# Substitutions in a minibinder against a peptidase C39-like protein

The target is a peptidase C39-like domain-containing protein from Chloroflexota.

Target sequence: MPLRVLSVPHKVQEHEAGCLAACAQAVLSFLGVEQTQTNLNRILGLTSIGVPFRHIQRLTTLGVAVLLQRGEESDLRSAIDRNLPPILFVKTGDLPYWQDNTAHAVAMIGYGENTVLLADPQFVHSPQHIDWDALMLAWSEMDYYFALISR

Starting binder sequence: MSNAEYYKVFARLAREAGQPEEYIESKAKALPYLPEPYDPDSGLSPEEYIRELIRRHDYYRRRAEGKQ

Predicted complex (target, then binder):
């Protein structure tokens, strides 16, 4: 199976705890809705310790639809097939390219048979290529929550 | 269900299921960021809900171990 890759612009987080806003900026830009991370962090309620994932639902004030739920691997494949890059909540200790273990948000931008492509706002390089099983383990640590933003 | 109530049940069930202590401790740090710890509309009791999450985690943990 060939790779499915969405042209999600890569956004590096501007605040140390601002991974969710950066993921949101990337996904919104992909949907044609341009926002600054400053504005997104204000909407999301960023503090020094970060943003609770449920605050992603506040982005409906921008006129987009937001679906936030738990899911399975098939939901992630379906999201990409629908051109809706999901934002995932993960523990970074299970990601092979991370050195620390912290709660973090990443955008999934593509997949293949054994590979997932992530836009990780912590890093300037994108995409990160990881095994499906590594993603699923990292995702399981945060109870399989994902968000879909759509117009 | 409060995060404290959820964690009590989670920690007990995860230990009974032989899950690594690092997974159990990591959950405590994750809970403030999660949308809701237990979904009352799931059709599952809190214990059934948490057992399912642990079962799925164990499945992926064993797969990751098997690839090393």
């Amino acid at each position: 199976m060939p790779l499915r890759v969405l042209s999600v612009p890569h956004k590096v987080q501007e605040h140390e705890a601002g991974c969710l806003a950066a993921c949101a900026q990337a996904v919104l830009s992909f949907l044609g809705v341009e926002q600054t991370q400053t504005n997104l962090n204000r909407i999301l309620g960023l503090t020094s310790i970060g943003v609770p994932f449920r605050h992603i639902q506040r982005l409906t004030t921008l006129g987009v639809a937001v679906l936030l739920q738990r899911g399975e691997e098939s939901d992630l494949r379906s999201a990409i097939d629908r051109n809706l890059p999901p934002i995932l909540f993960v523990k970074t200790g299970d990601l092979p390219y991370w050195q620390d273990n912290t709660a973090h948000a990443v955008a999934m931008i593509g997949y293949g048979e054994n590979t997932v492509l992530l836009a990780d706002p912590q890093f300037v390089h994108s995409p990160q290529h990881i095994d499906w099983d590594a993603l699923m383990l990292a995702w399981s640590e945060m109870d399989y929550y994902f968000a879909l933003i759509s117009r | 269900m409060s995060n404290a109530e959820y964690y009590k049940v989670f920690a007990r069930l995860a230990r009974e299921a032989g899950q690594p202590e690092e997974y159990i401790e990591s959950k405590a740090k994750a809970l403030p960021y999660l949308p809701e710890p237990y979904d009352p509309d799931s059709g599952l009791s809190p214990e059934e809900y948490i057992r399912e999450l642990i079962r799925r985690h164990d499945y992926y943990r064993r797969r990751a171990e098997g690839k090393q």

All structures and binding effects here are computed, and would need experiments to confirm them.

## R to V at position 56

What does R to V at binder position 56 do?

Predicted binding is weaker. In helix 3, valine still rests against target Y144 and removes a positive charge near target R70, but loses arginine's hydrogen bond to the target's G71 backbone. Arginine's reach may outweigh the repulsion.

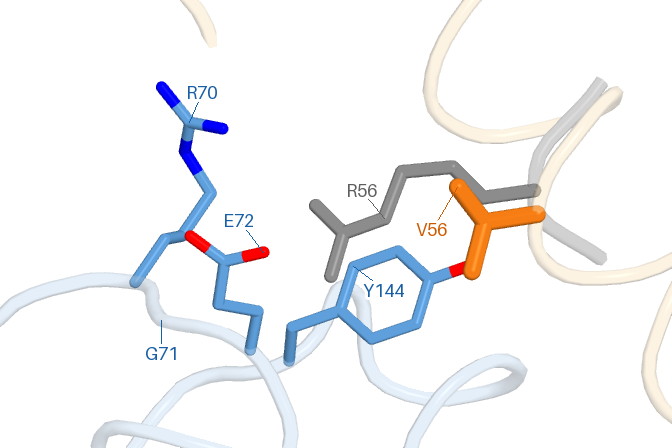
R to V at position 56, with the old side chain gray, the new one orange, and target R70, G71 and Y144 blue. Dashes in these pictures mark polar contacts in a single prediction; the text follows the consensus of the predictions, so the two can differ.

## A to V at position 64

How does A to V at position 64, farther along helix 3, fare?

Predicted affinity is higher, and this becomes the working design. Alanine only grazes target L137, whereas valine sits against both L137 and D133. The larger nonpolar side chain probably fills space beside this target helix.

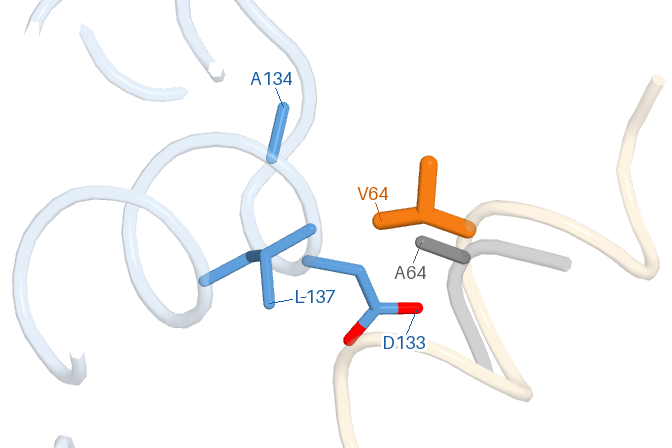
A to V at position 64, with target D133, A134 and L137.

## V to S at position 64

What about V to S at position 64?

Predicted binding is much weaker, so V64 stays. Serine loses contact with target D133 and hardly reaches L137, while binder K67 loses its salt bridge to target D131. Small and polar appears a poor match here.

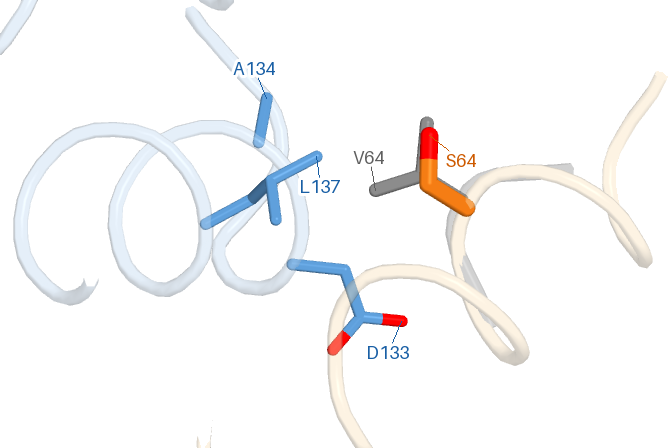
V to S at position 64, with target D133, A134 and L137.

## L to K at position 34

What follows from L to K at position 34, in the loop after helix 2?

The substitution is predicted to be deleterious. Lysine forms a salt bridge with target D143 but gives up leucine's contacts with target M142 and Y145. The charge pair apparently cannot replace that hydrophobic packing.

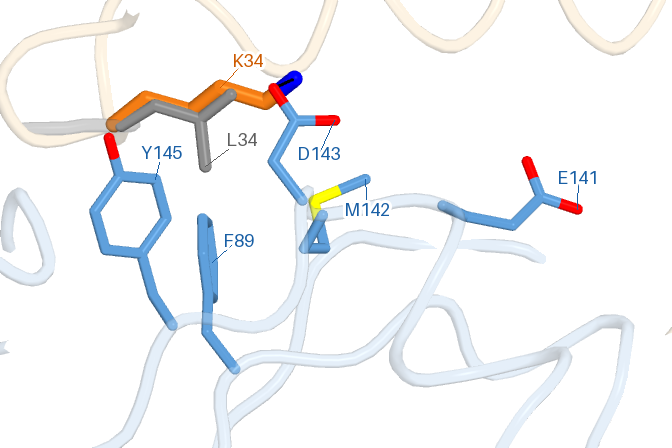
L to K at position 34, with target M142, D143 and Y145.

## S to E at position 26

Does S to E at position 26, in helix 2, matter?

It is predicted to be neutral, and S26 stays. Serine's hydrogen bonds to target K91 and E141 give way to packing and a salt bridge with K91, plausibly an even trade.

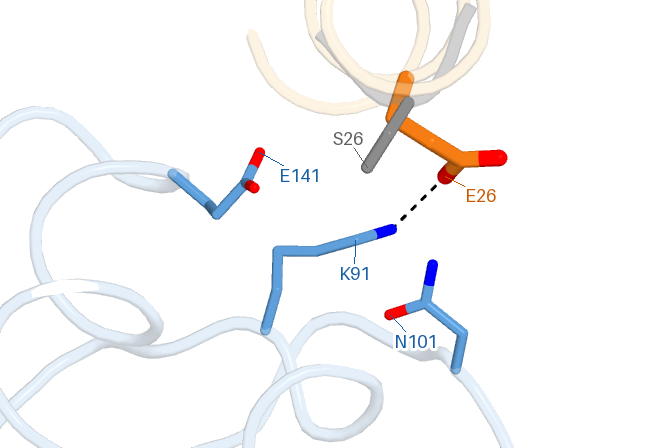
S to E at position 26, with target K91, N101 and E141.

## K to R at position 29

How does the design respond to K to R at position 29?

Predicted affinity is about the same, so K29 remains. This helix 2 lysine has no lasting contact with the target. Arginine brings its positive charge near target K91, at no evident cost.

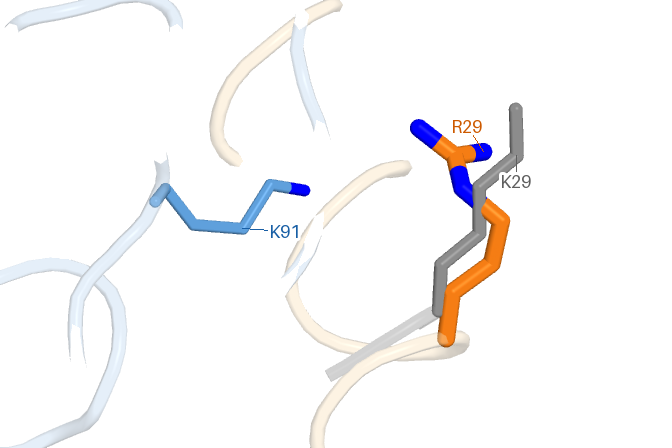
K to R at position 29, with target K91.

## E to Q at position 36

What is the effect of E to Q at position 36?

Predicted binding is essentially unchanged, and E36 is kept. Either loop residue hydrogen-bonds to target Y145 through its own backbone, which probably explains why the side chain's charge matters little.

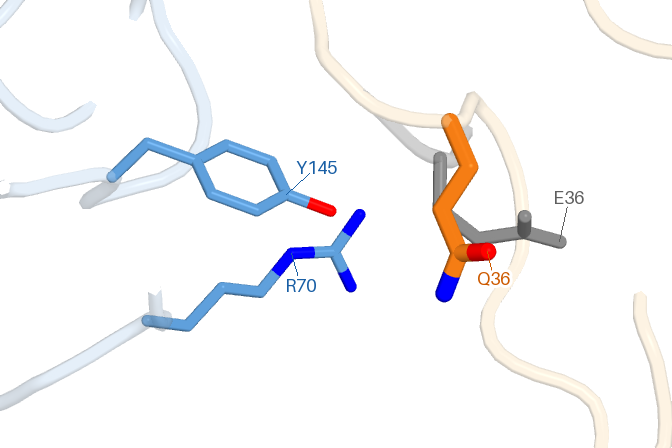
E to Q at position 36, with target R70 and Y145.

## R to T at position 61

What happens with R to T at position 61, in helix 3?

Predicted affinity is lower. Both residues only brush target L137, so direct contacts do not explain the drop. Nearby, binder H57 loses its hydrogen bond to target S140 but still lies against it.

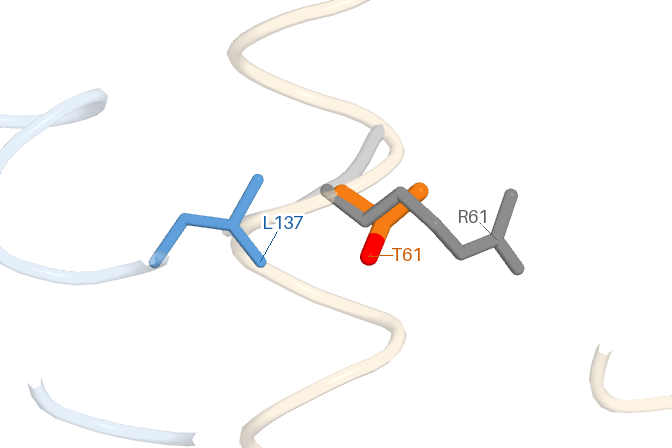
R to T at position 61, with target L137.

## A to Y at position 30

How does A to Y at position 30, in helix 2, turn out?

The substitution is predicted to be neutral and is not kept. Alanine touches target M142, and tyrosine also reaches K91 and A103. Losses elsewhere, including the salt bridge from binder D39 to target R70, may offset the wider contact.

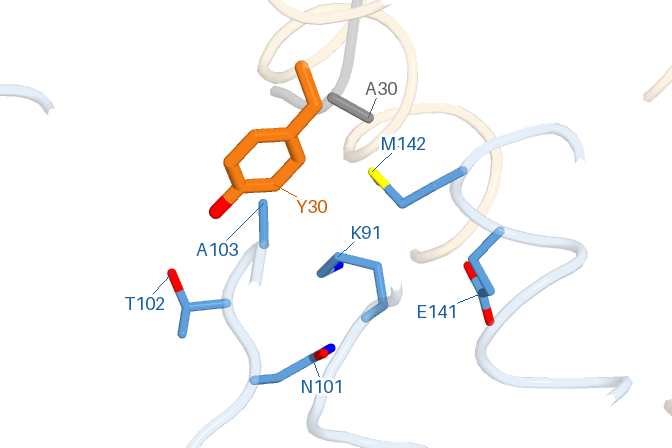
A to Y at position 30, with target K91, A103 and M142.

## R to I at position 56

What does R to I at position 56 bring?

Predicted binding is weaker. Like valine, isoleucine keeps contact with target Y144 but cannot hydrogen-bond to the target's G71 backbone. Both results suggest that a long polar side chain suits this site better than a branched nonpolar one.

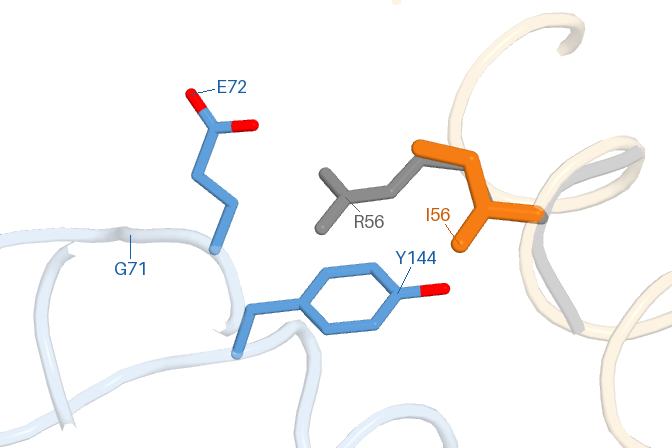
R to I at position 56, with target G71, E72 and Y144.

## R to I at position 61

And R to I at position 61?

It is predicted to be deleterious, although contact with target L137 remains marginal. Isoleucine and threonine both branch next to the backbone and favor helices less than arginine does, so the cost may arise within the binder.

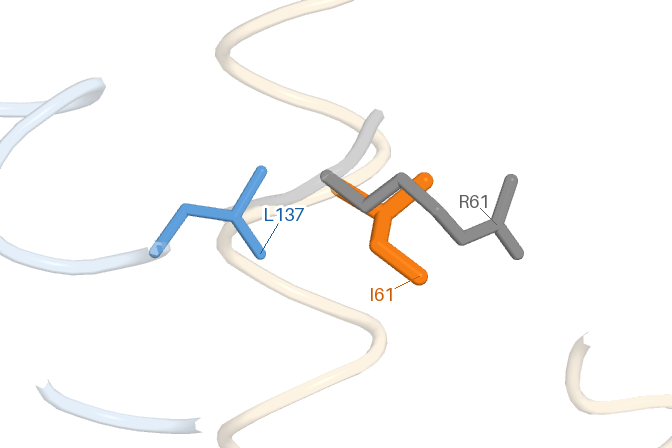
R to I at position 61, with target L137.

## L to W at position 34

How does L to W at position 34 fare?

Predicted affinity is far lower. Tryptophan keeps contact with target D143, reaches F89 and makes a backbone hydrogen bond to R54, but loses target M142 and Y145, as lysine does. The bulky ring probably cannot settle where leucine fits.

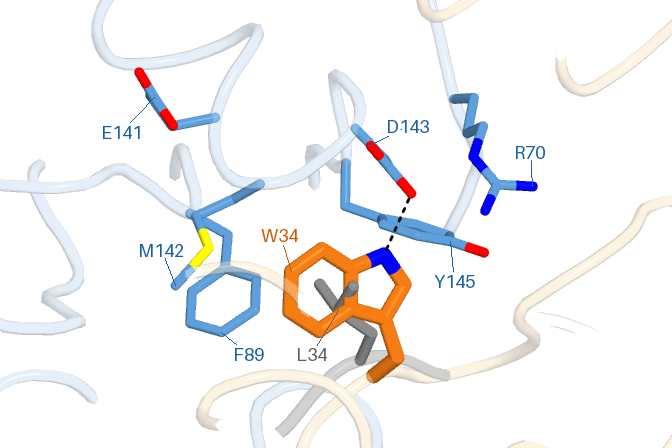
L to W at position 34, with target F89, M142, D143 and Y145.

## L to I at position 34

What comes of L to I at position 34?

Predicted binding is stronger, and I34 joins V64 in the working design. Isoleucine touches target M142, D143 and Y145 just as leucine does, but its neighbors' contacts shift. Binder Y33 gains packing against target F53 and A103, and binder S26 gains a hydrogen bond to target N101, while binder A30 leaves target M142. The different branching may seat this whole stretch better.

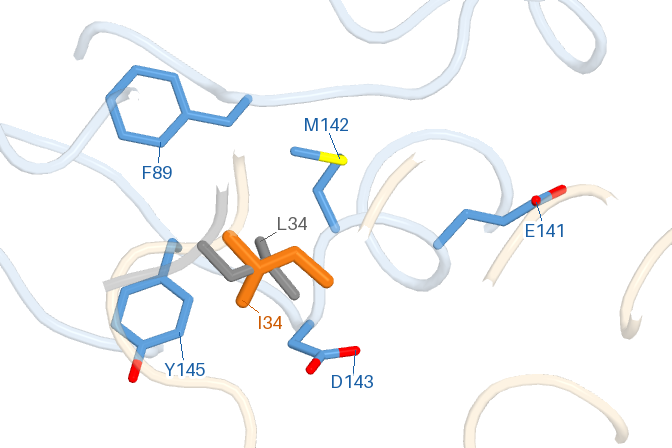
L to I at position 34, with target M142, D143 and Y145.

## L to M at position 53

Does L to M at position 53, in helix 3, make a difference?

Predicted affinity holds roughly level, so L53 stays. Methionine covers target D143 and Y144 as leucine does. Binder R56 loses its hydrogen bond to target G71, suggesting that this bond alone does not explain the preference for arginine at position 56.

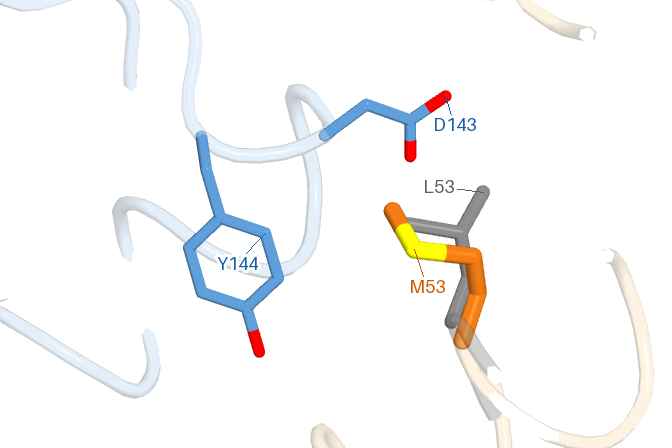
L to M at position 53, with target D143 and Y144.

## P to V at position 35

What results from P to V at position 35?

Predicted binding is weaker. Valine retains proline's contacts with target R54, L68 and Y145 and adds F53, so lost contact is not the explanation. Proline's rigid ring may help hold the loop in shape.

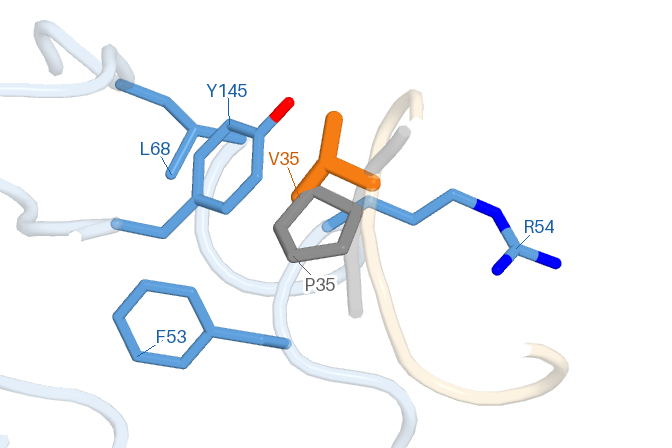
P to V at position 35, with target F53, R54, L68 and Y145.

## L to K at position 53

How does the design take L to K at position 53?

The substitution is predicted to be neutral, and leucine remains. Lysine keeps contact with target D143 but loses Y144. Binder Y60 now leans on that target ring, perhaps compensating.

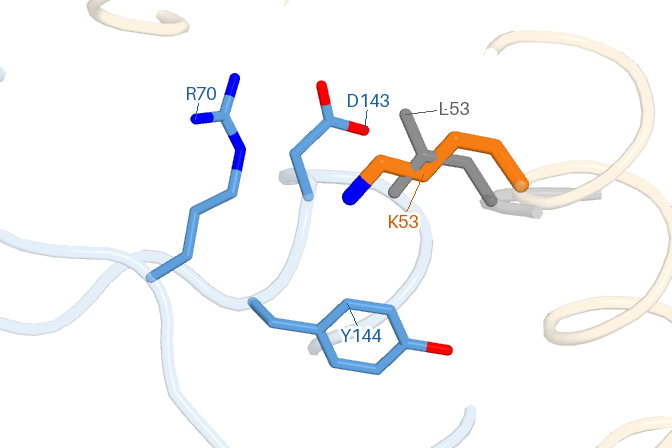
L to K at position 53, with target R70, D143 and Y144.

## I to V at position 34

What does I to V at position 34 do?

Predicted affinity is lower, so I34 stays. Valine still touches target M142, D143 and Y145, but binder Y33 loses its packing against target F53, and binder S26 its hydrogen bond to target N101. Both contacts arrive with isoleucine, whose extra carbon may help position these neighbors.

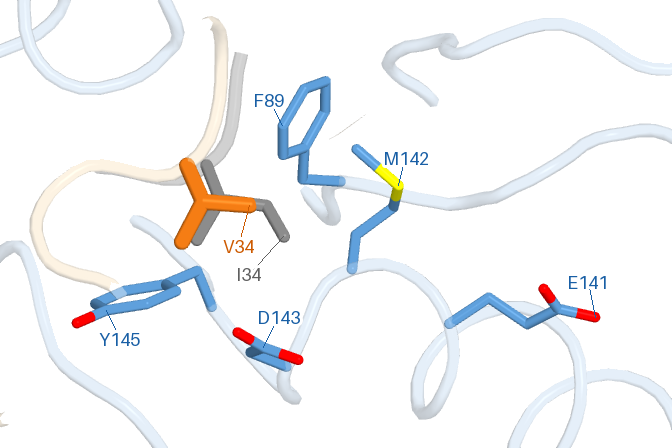
I to V at position 34, with target M142, D143 and Y145.

## D to N at position 39

What about D to N at position 39, in the loop?

Predicted binding is about the same, and D39 is kept. In the working design, aspartate only skims target R70, and asparagine makes no lasting contact, so there seems little to lose.

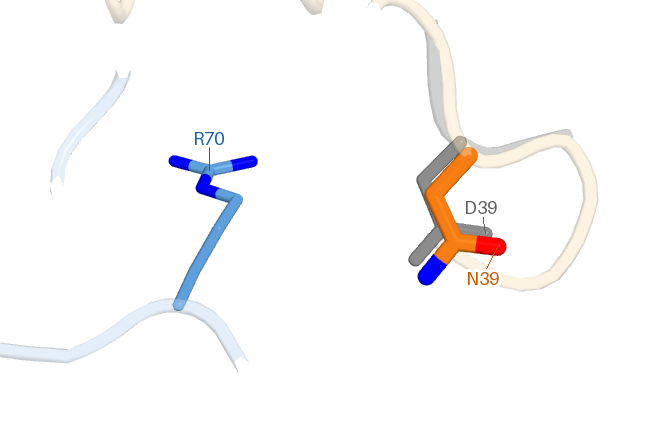
D to N at position 39, with target R70.

## K to R at position 67

What happens with K to R at position 67, at the end of helix 3?

It is predicted to be neutral, so K67 remains. Both side chains form salt bridges with target D131 and D133, suggesting that either positive group serves this acidic patch.

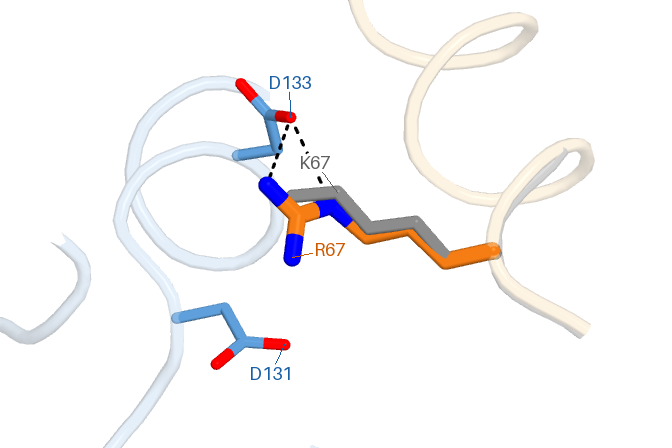
K to R at position 67, with target D131 and D133.

## A to V at position 64 with L to I at position 34

The best design carries these two substitutions. Its predicted binding is much stronger than the starting design's, and its interface is modelled with confidence.

Final binder sequence: MSNAEYYKVFARLAREAGQPEEYIESKAKALPYIPEPYDPDSGLSPEEYIRELIRRHDYYRRRVEGKQ

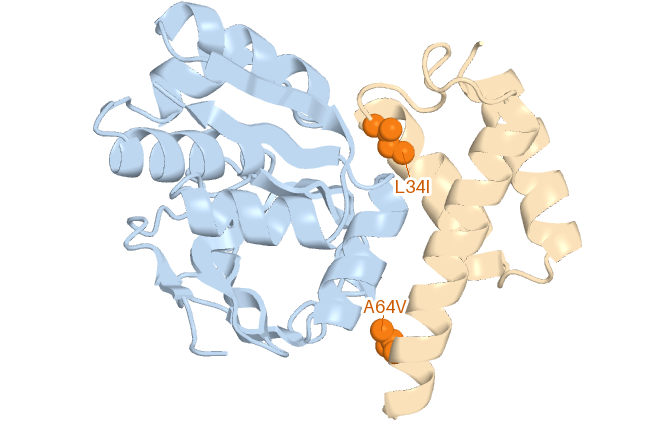
The final complex, with the target pale blue, the binder pale orange, and the substituted side chains I34 and V64 as orange spheres.

What does this target want from a binder?

The predictions favor well-fitted nonpolar side chains: isoleucine at position 34 against target M142, D143 and Y145, proline beside it at 35, and valine at 64 against target D133 and L137. They also favor arginine at 56 and 61, for less certain reasons, and accept lysine or arginine at 67 opposite target D131 and D133.

The modelled interface also rests on ring side chains left untested: binder Y33 against target F53, binder Y49 against target R70, and binder H57 and Y60 around target L137. Binder positions 26, 29, 30, 36, 39 and 53 tolerate the substitutions tried, without clear gain.

The predictions weigh most heavily against tryptophan at 34 and serine at 64. They also disfavor lysine or valine at 34, valine at 35, valine or isoleucine at 56, and threonine or isoleucine at 61.